Biochemist: The target is an HTH iclR-type domain-containing protein from a Chloroflexota bacterium.

Target sequence: MKTKKFENRIMAKLNEIAEIIRREGKISFGKLCVKAHIAPPTLYNYWRAMRDLFNDIDYEGGIFFVKQRGENHE

Starting minibinder: QTLGELLVDFFDDYFKEFQKNPKLRKDPKARAKFNKKWQKKQIKLMKKYLKKVGKTGLLPLLDGPKPWDAEADIVYELAEAEEEALKKKKKQ

Co-folded model of the target and the binder:
């Protein structure tokens, strides 16, 4: 009950962040903080989890972006 | 420059500085100190902004210790309110 409710909130936020990135195609760390309404340390932690959960999203040089096709076939 | 644009630049600066020091990814104490310093910077930036736009009555919202996310919620609501007000002026 309590753990499931917490996990649902986290997954909802992670999905919101991923959707913002997919909609933008690419987005800076700062702009993502503002659009997703999260503080920088929280986004950093979510990015580490998001990378493992959404194989279509990556990060380089201060920019979150949608990976090119074919990178999922490893 | 809108408040939202100011915040984007500020948070991009935060992460740019974060990336310059690999220790911040590995040492939770160093990361906490870095984050506390940058949260204080955001508080100062927001206090300056509220004074500039004549909203000093809102300064108490920034008082007292709180998690950065809780403070950021206040700041983002202010940025959105500013954006809505600017949109209404353009429709005049």
């Amino acid at each position: 009950m309590k753990t499931k409710k917490f996990e649902n909130r986290i997954m909802a936020k992670l999905n919101e962040i991923a959707e913002i990135i997919r909609r933008e195609g690419k987005i800076s760390f700062g702009k993502l903080c503002v659009k997703a309404h999260i503080a920088p340390p929280t986004l950093y932690n979510y990015w580490r989890a998001m990378r493992d959960l959404f194989n279509d999203i990556d990060y380089e040089g201060g920019i979150f972006f949608v990976k090119q096709r074919g990178e999922n076939h490893e | 420059q809108t408040l939202g644009e100011l915040l984007v630049d500020f948070f991009d600066d935060y992460f740019k500085e974060f990336q310059k020091n690999p220790k911040l990814r590995k040492d939770p104490k160093a990361r906490a100190k870095f984050n506390k310093k940058w949260q204080k910077k955001q508080i100062k930036l927001m206090k300056k902004y509220l004074k500039k736009v004549g909203k000093t009555g809102l300064l108490p919202l920034l008082d007292g210790p709180k998690p950065w996310d809780a403070e950021a919620d206040i700041v983002y609501e202010l940025a959105e309110a500013e954006e809505e007000a600017l949109k209404k002026k353009k429709k005049q």

Structural biologist: All structures and binding changes here are computed predictions, not laboratory measurements.

Biochemist: The starting design is our reference. In its first helix, Asp12 hydrogen-bonds to the target's Ser28 and Gly30 backbone. Is predicted binding up, down or flat after D12F?

Structural biologist: Far down, with no reliable binding mode. A phenyl ring cannot make those bonds and probably crowds the site.

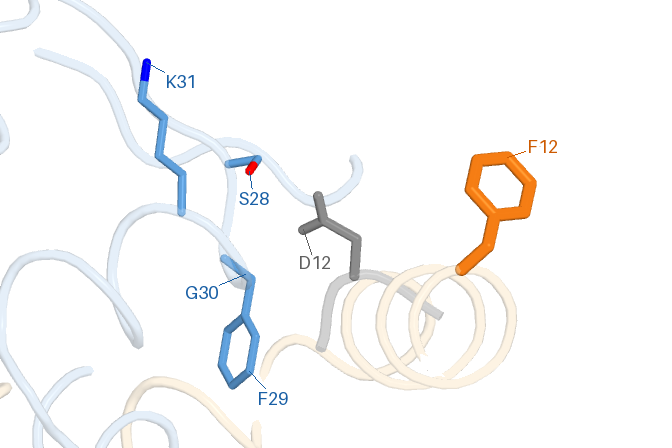
D12F overlaid on the reference pose near Ser28 and Gly30, with the old side chain gray, the new one orange and target residues blue. The close-ups each come from a single predicted structure, whose polar contacts are dashed; the discussion ignores those that don't recur across predictions.

Biochemist: Binder Val8 rests against the target's Gly30, Lys31 and Val34, while Asp69, in helix 5, hydrogen-bonds to its Thr42 and Ala39 backbone. Does V8R/D69G improve predicted affinity?

Structural biologist: No, it is much poorer, and the placement is uncertain. Arginine may repel target Lys31, and glycine forfeits the side-chain bonds; either could be responsible.

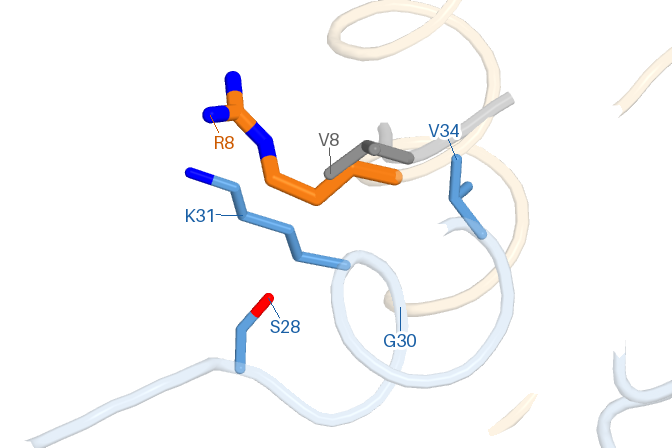
V8R near target Gly30, Lys31 and Val34.

Biochemist: Binder Phe15 touches target Phe29 and Tyr59, and Phe18 touches target Tyr44. Is F15M/F18L good or bad for modelled binding?

Structural biologist: Good, so this becomes the reference. Met15 keeps both partners and adds Tyr44, which Leu18 also touches. Binder Gln19 now reaches Tyr59, and binder Arg31 reaches Tyr44. Flexible methionine may fit better among these rings, but the substitutions aren't separated.

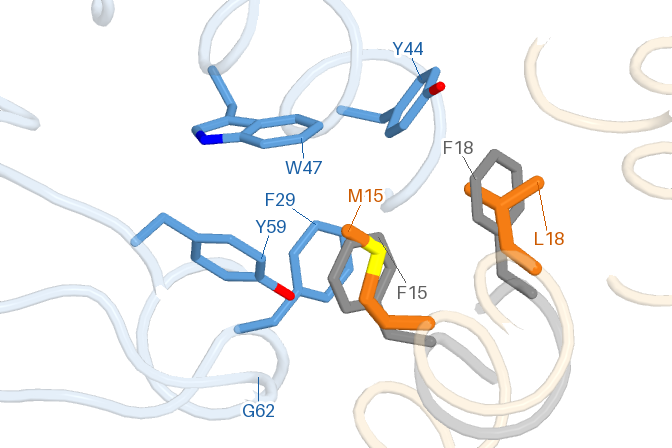
F15M/F18L near target Phe29, Tyr44 and Tyr59.

Biochemist: Binder Phe11 covers the target's Gly30, Cys33, Val34 and Pro40, next to the hydrogen-bonding Asp12. Tell me whether F11L/D12H is expected to bind better or worse.

Structural biologist: Much worse; no convincing complex emerges. Leucine may underfill that patch, and histidine may be unable to reproduce aspartate's bonds.

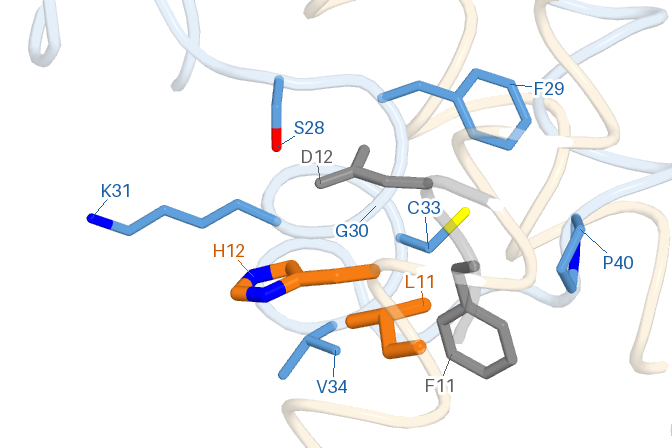
F11L/D12H overlaid on the reference pose near target Ser28, Gly30, Val34 and Pro40.

Biochemist: Binder Ala72 sits against target Ala39. Is the A72V mutant a stronger or weaker binder in the predictions?

Structural biologist: Stronger, and it becomes the reference. Val72 has the same partner, so its extra methyl groups presumably fill the space more snugly.

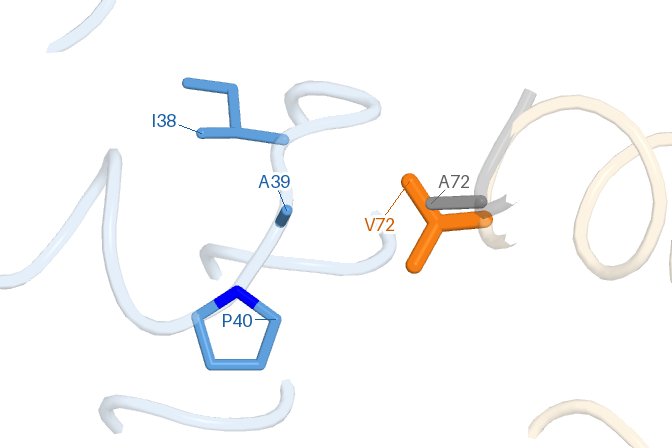
A72V beside target Ile38, Ala39 and Pro40.

Biochemist: Binder Gly4 only grazes target Val34, and Leu18 lies against target Tyr44. Is it correct that G4K/L18F is predicted to outperform the reference?

Structural biologist: Correct, and both substitutions carry forward. Lys4 leans on Val34, and the restored Phe18 meets Tyr44, although Met15 loses Tyr44 and Tyr59. The gain could come from lysine's long aliphatic stem, the aromatic pairing, or both.

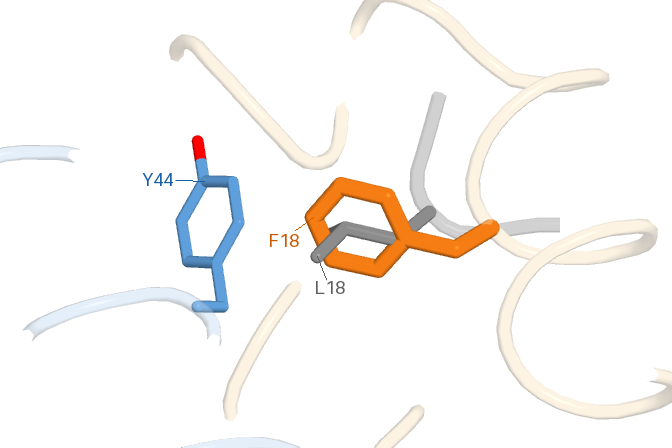
L18F beside target Tyr44.

Biochemist: Binder Asp69 bonds to target Ala39 and Thr42, and Glu80 touches and hydrogen-bonds to target His37. Which way does computed binding move with D69N/E80L?

Structural biologist: Down. Asn69 keeps Thr42 but loses the Ala39 backbone, and Leu80 touches His37 without bonding. The missing hydrogen bonds plausibly explain it.

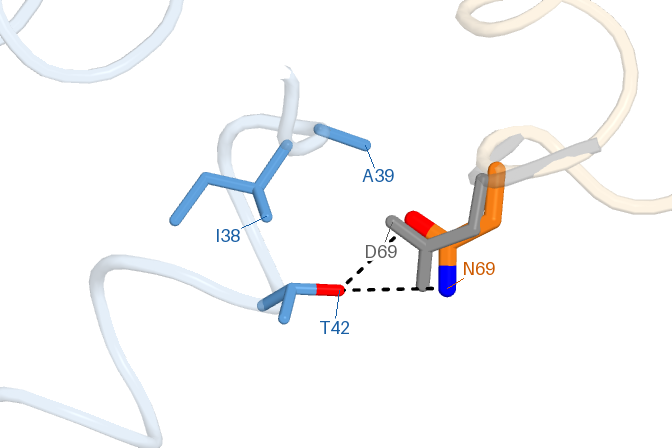
D69N near target Ala39 and Thr42.

Biochemist: Binder Tyr76 hydrogen-bonds to the target backbone at Cys33 and Ile38 and nestles against Val34, His37 and Ile38. Glu80 adjoins it at His37. Would Y76E/E80K give better predicted affinity?

Structural biologist: No, poorer. Glu76 retains only His37, and Lys80 has no lasting contact. Losing tyrosine's combination of ring and hydroxyl is a likely cause, though it isn't isolated.

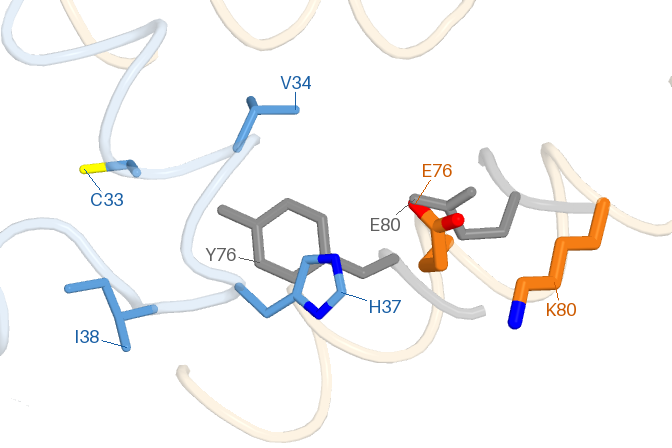
Y76E/E80K near target Cys33, Val34, His37 and Ile38.

Biochemist: Binder Asp12 and Tyr76 both bond to the target's backbone. Is D12L/Y76N good or bad for predicted binding?

Structural biologist: Very bad, leaving no trustworthy pose. Leucine's side chain cannot hydrogen-bond, and asparagine is probably too short to replace tyrosine.

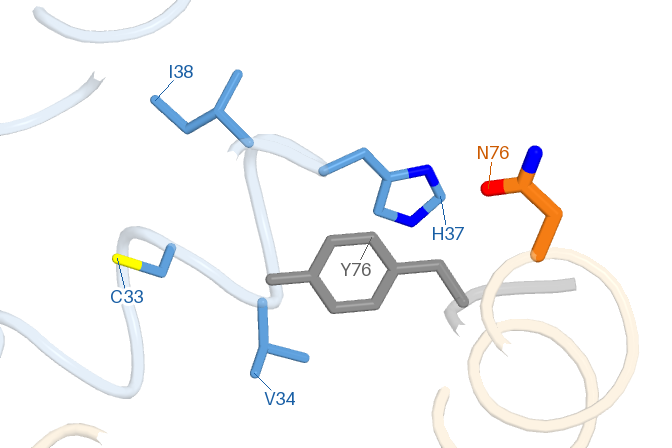
Y76N overlaid on the reference pose near target Cys33, His37 and Ile38.

Biochemist: Take binder Glu80 alone, with its bond to target His37. Does E80D leave modelled binding better or worse?

Structural biologist: Neither; it looks about equal, so Glu80 stays. The shorter aspartate hardly reaches His37, suggesting that this bond contributes little and that the earlier losses owe more to positions 69 and 76.

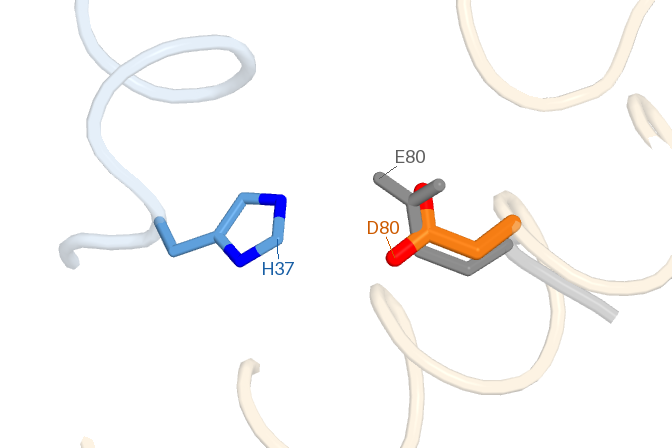
E80D beside target His37.

Biochemist: Binder Phe18 contacts target Tyr44, and Glu80 contacts target His37. Is F18Y/E80L predicted to be stronger or weaker?

Structural biologist: Far weaker. Tyr18 still meets Tyr44, while Leu80 drifts off His37. These contacts hardly explain so large a drop. The added hydroxyl may be poorly accommodated, but E80L could contribute too.

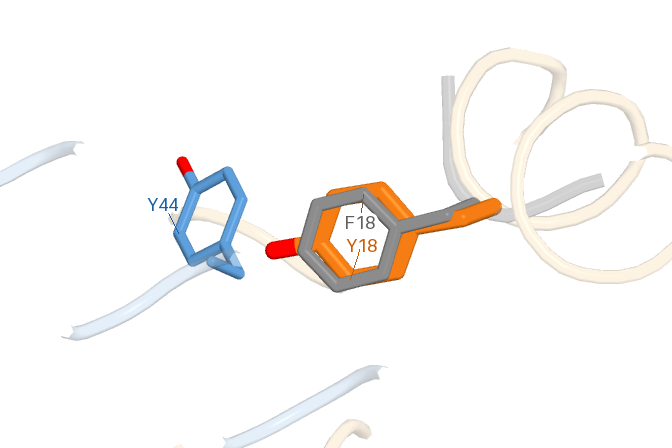
F18Y beside target Tyr44.

Biochemist: Binder Lys91, near the C-terminus, has no persistent target contact. Would K91N be expected to outperform the reference?

Structural biologist: No, it is on par and isn't kept. Asn91 likewise stays clear of the target.

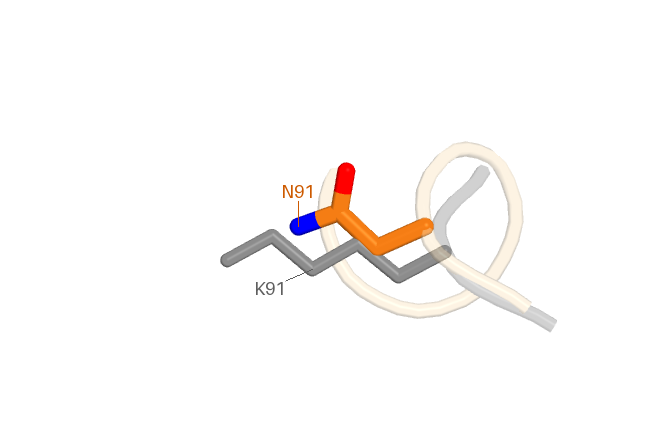
K91N, with no target residue close enough to draw.

Biochemist: Binder Leu78, in helix 5, also makes no regular target contact. Up, down or flat for predicted binding after L78I?

Structural biologist: Flat, so leucine stays. Isoleucine is similar in size and doesn't engage the target either.

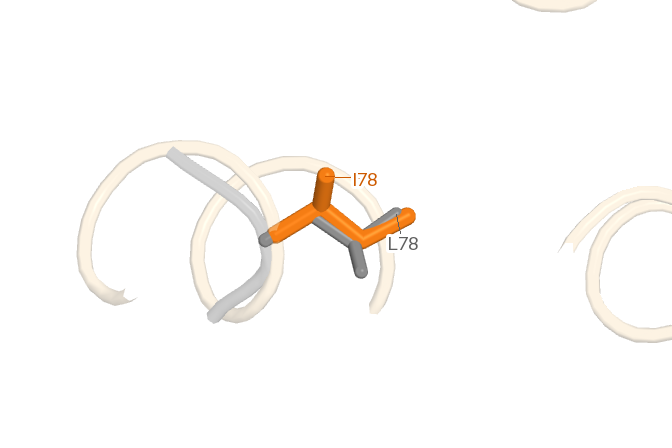
L78I, with no target residue nearby.

Biochemist: Binder Trp68 spans the target's Ala39, Pro40 and Pro41, and Phe18 meets its Tyr44. Does F18M/W68F raise computed affinity?

Structural biologist: No, it lowers it. Met18 keeps Tyr44, but Phe68 reaches only Pro41, and neighboring Asp69 loses its backbone bond to Ala39. Tryptophan's broader ring may suit this proline surface better, though Met18 could share the cost.

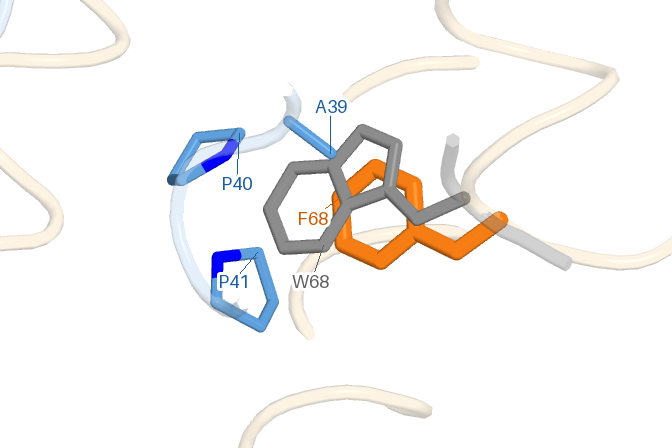
W68F near target Ala39, Pro40 and Pro41.

Biochemist: Binder Asn35, in helix 3, touches target Pro41. Is N35D good or bad for expected binding?

Structural biologist: Neither, so it isn't adopted. The similarly shaped Asp35 keeps Pro41, while binder Arg31 trades its Tyr44 contact for a hydrogen bond to the Pro41 backbone, apparently without net benefit.

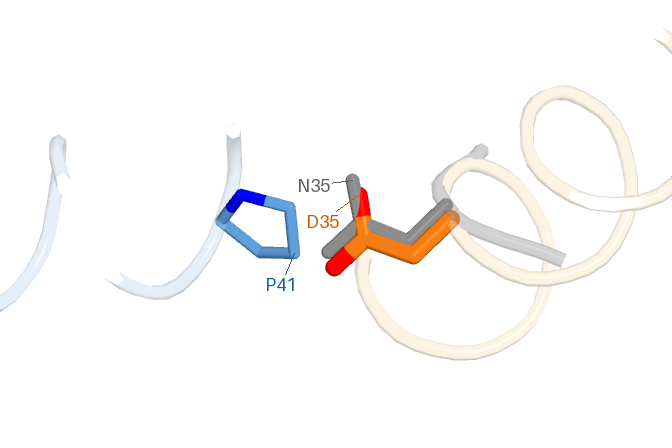
N35D beside target Pro41.

Biochemist: Binder Gln19 hydrogen-bonds to target Tyr59, and Asp69 to target Ala39 and Thr42. Tell me whether Q19M/D69L is predicted to bind better or worse.

Structural biologist: Much worse. Neither new side chain holds on to the target, and binder Val72 loses Ala39. Nonpolar replacements give up the hydrogen bonds at both sites, which probably loosens the fit.

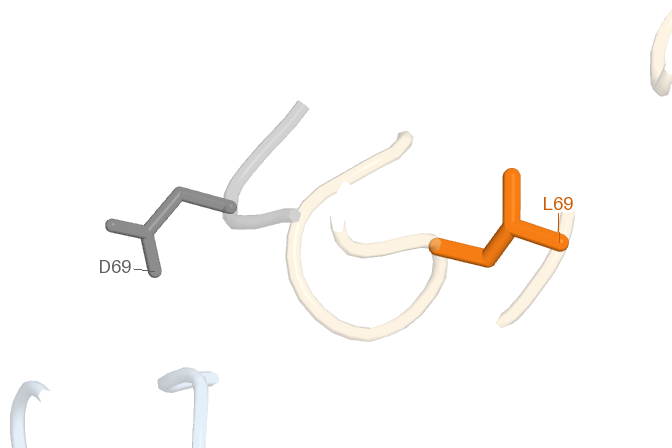
D69L, with the reference binder overlaid on the new pose and no target residue close enough to draw.

Biochemist: Binder Lys23, in helix 2, has no sustained target contact. Is K23E stronger or weaker in the modelling?

Structural biologist: About on par, so the reference stands. Glu23 also stays off the interface, where reversing the charge seems to matter little.

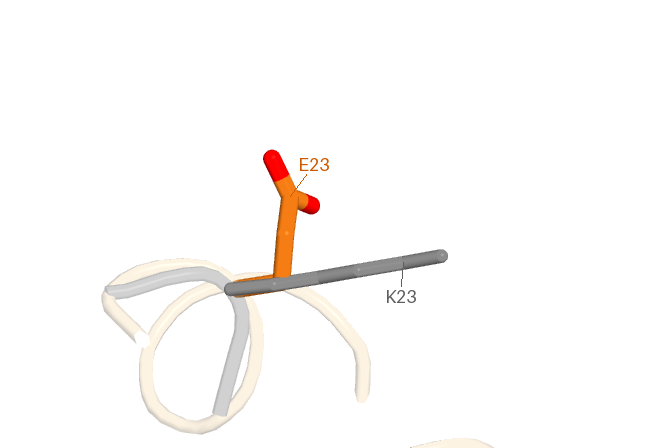
K23E, with no target residue in range.

Biochemist: Which design is best overall?

Structural biologist: The one carrying G4K/F15M/A72V. It has a confidently modelled interface and is predicted to bind far better than the start.

Final sequence: QTLKELLVDFFDDYMKEFQKNPKLRKDPKARAKFNKKWQKKQIKLMKKYLKKVGKTGLLPLLDGPKPWDAEVDIVYELAEAEEEALKKKKKQ

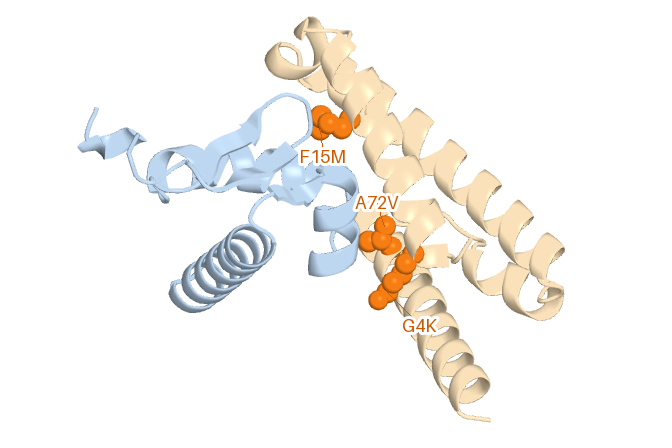
The final complex, with the target pale blue, the binder pale orange and side chains that differ from the start as orange spheres.

Biochemist: What does this target want from a binder?

Structural biologist: The predictions favor hydrophobic coverage from helices 1 and 5, held by well-placed hydrogen bonds. The binder's polar anchors are Asp12 at target Ser28 and Gly30, Asp69 at Ala39 and Thr42, and Tyr76 at the Cys33 and Ile38 backbone. Every mutant altering one of them fares worse, though only Asp12 is changed alone.

Around these, the favored binder has Val8 and Phe11 over target Gly30 and Val34, broad Trp68 across the prolines, and Phe18 against Tyr44. Valine beats alanine at binder position 72. Lys4 at target Val34 and Met15 at target Phe29 look useful, but each arrives with another substitution.

The predictions argue against bulky or nonpolar replacements for the aspartates, smaller side chains at binder positions 11, 68 and 76, and possibly arginine at 8 or tyrosine at 18. Binder positions 35 and 80 tolerate aspartate, and the substitutions away from the interface bring no predicted gain.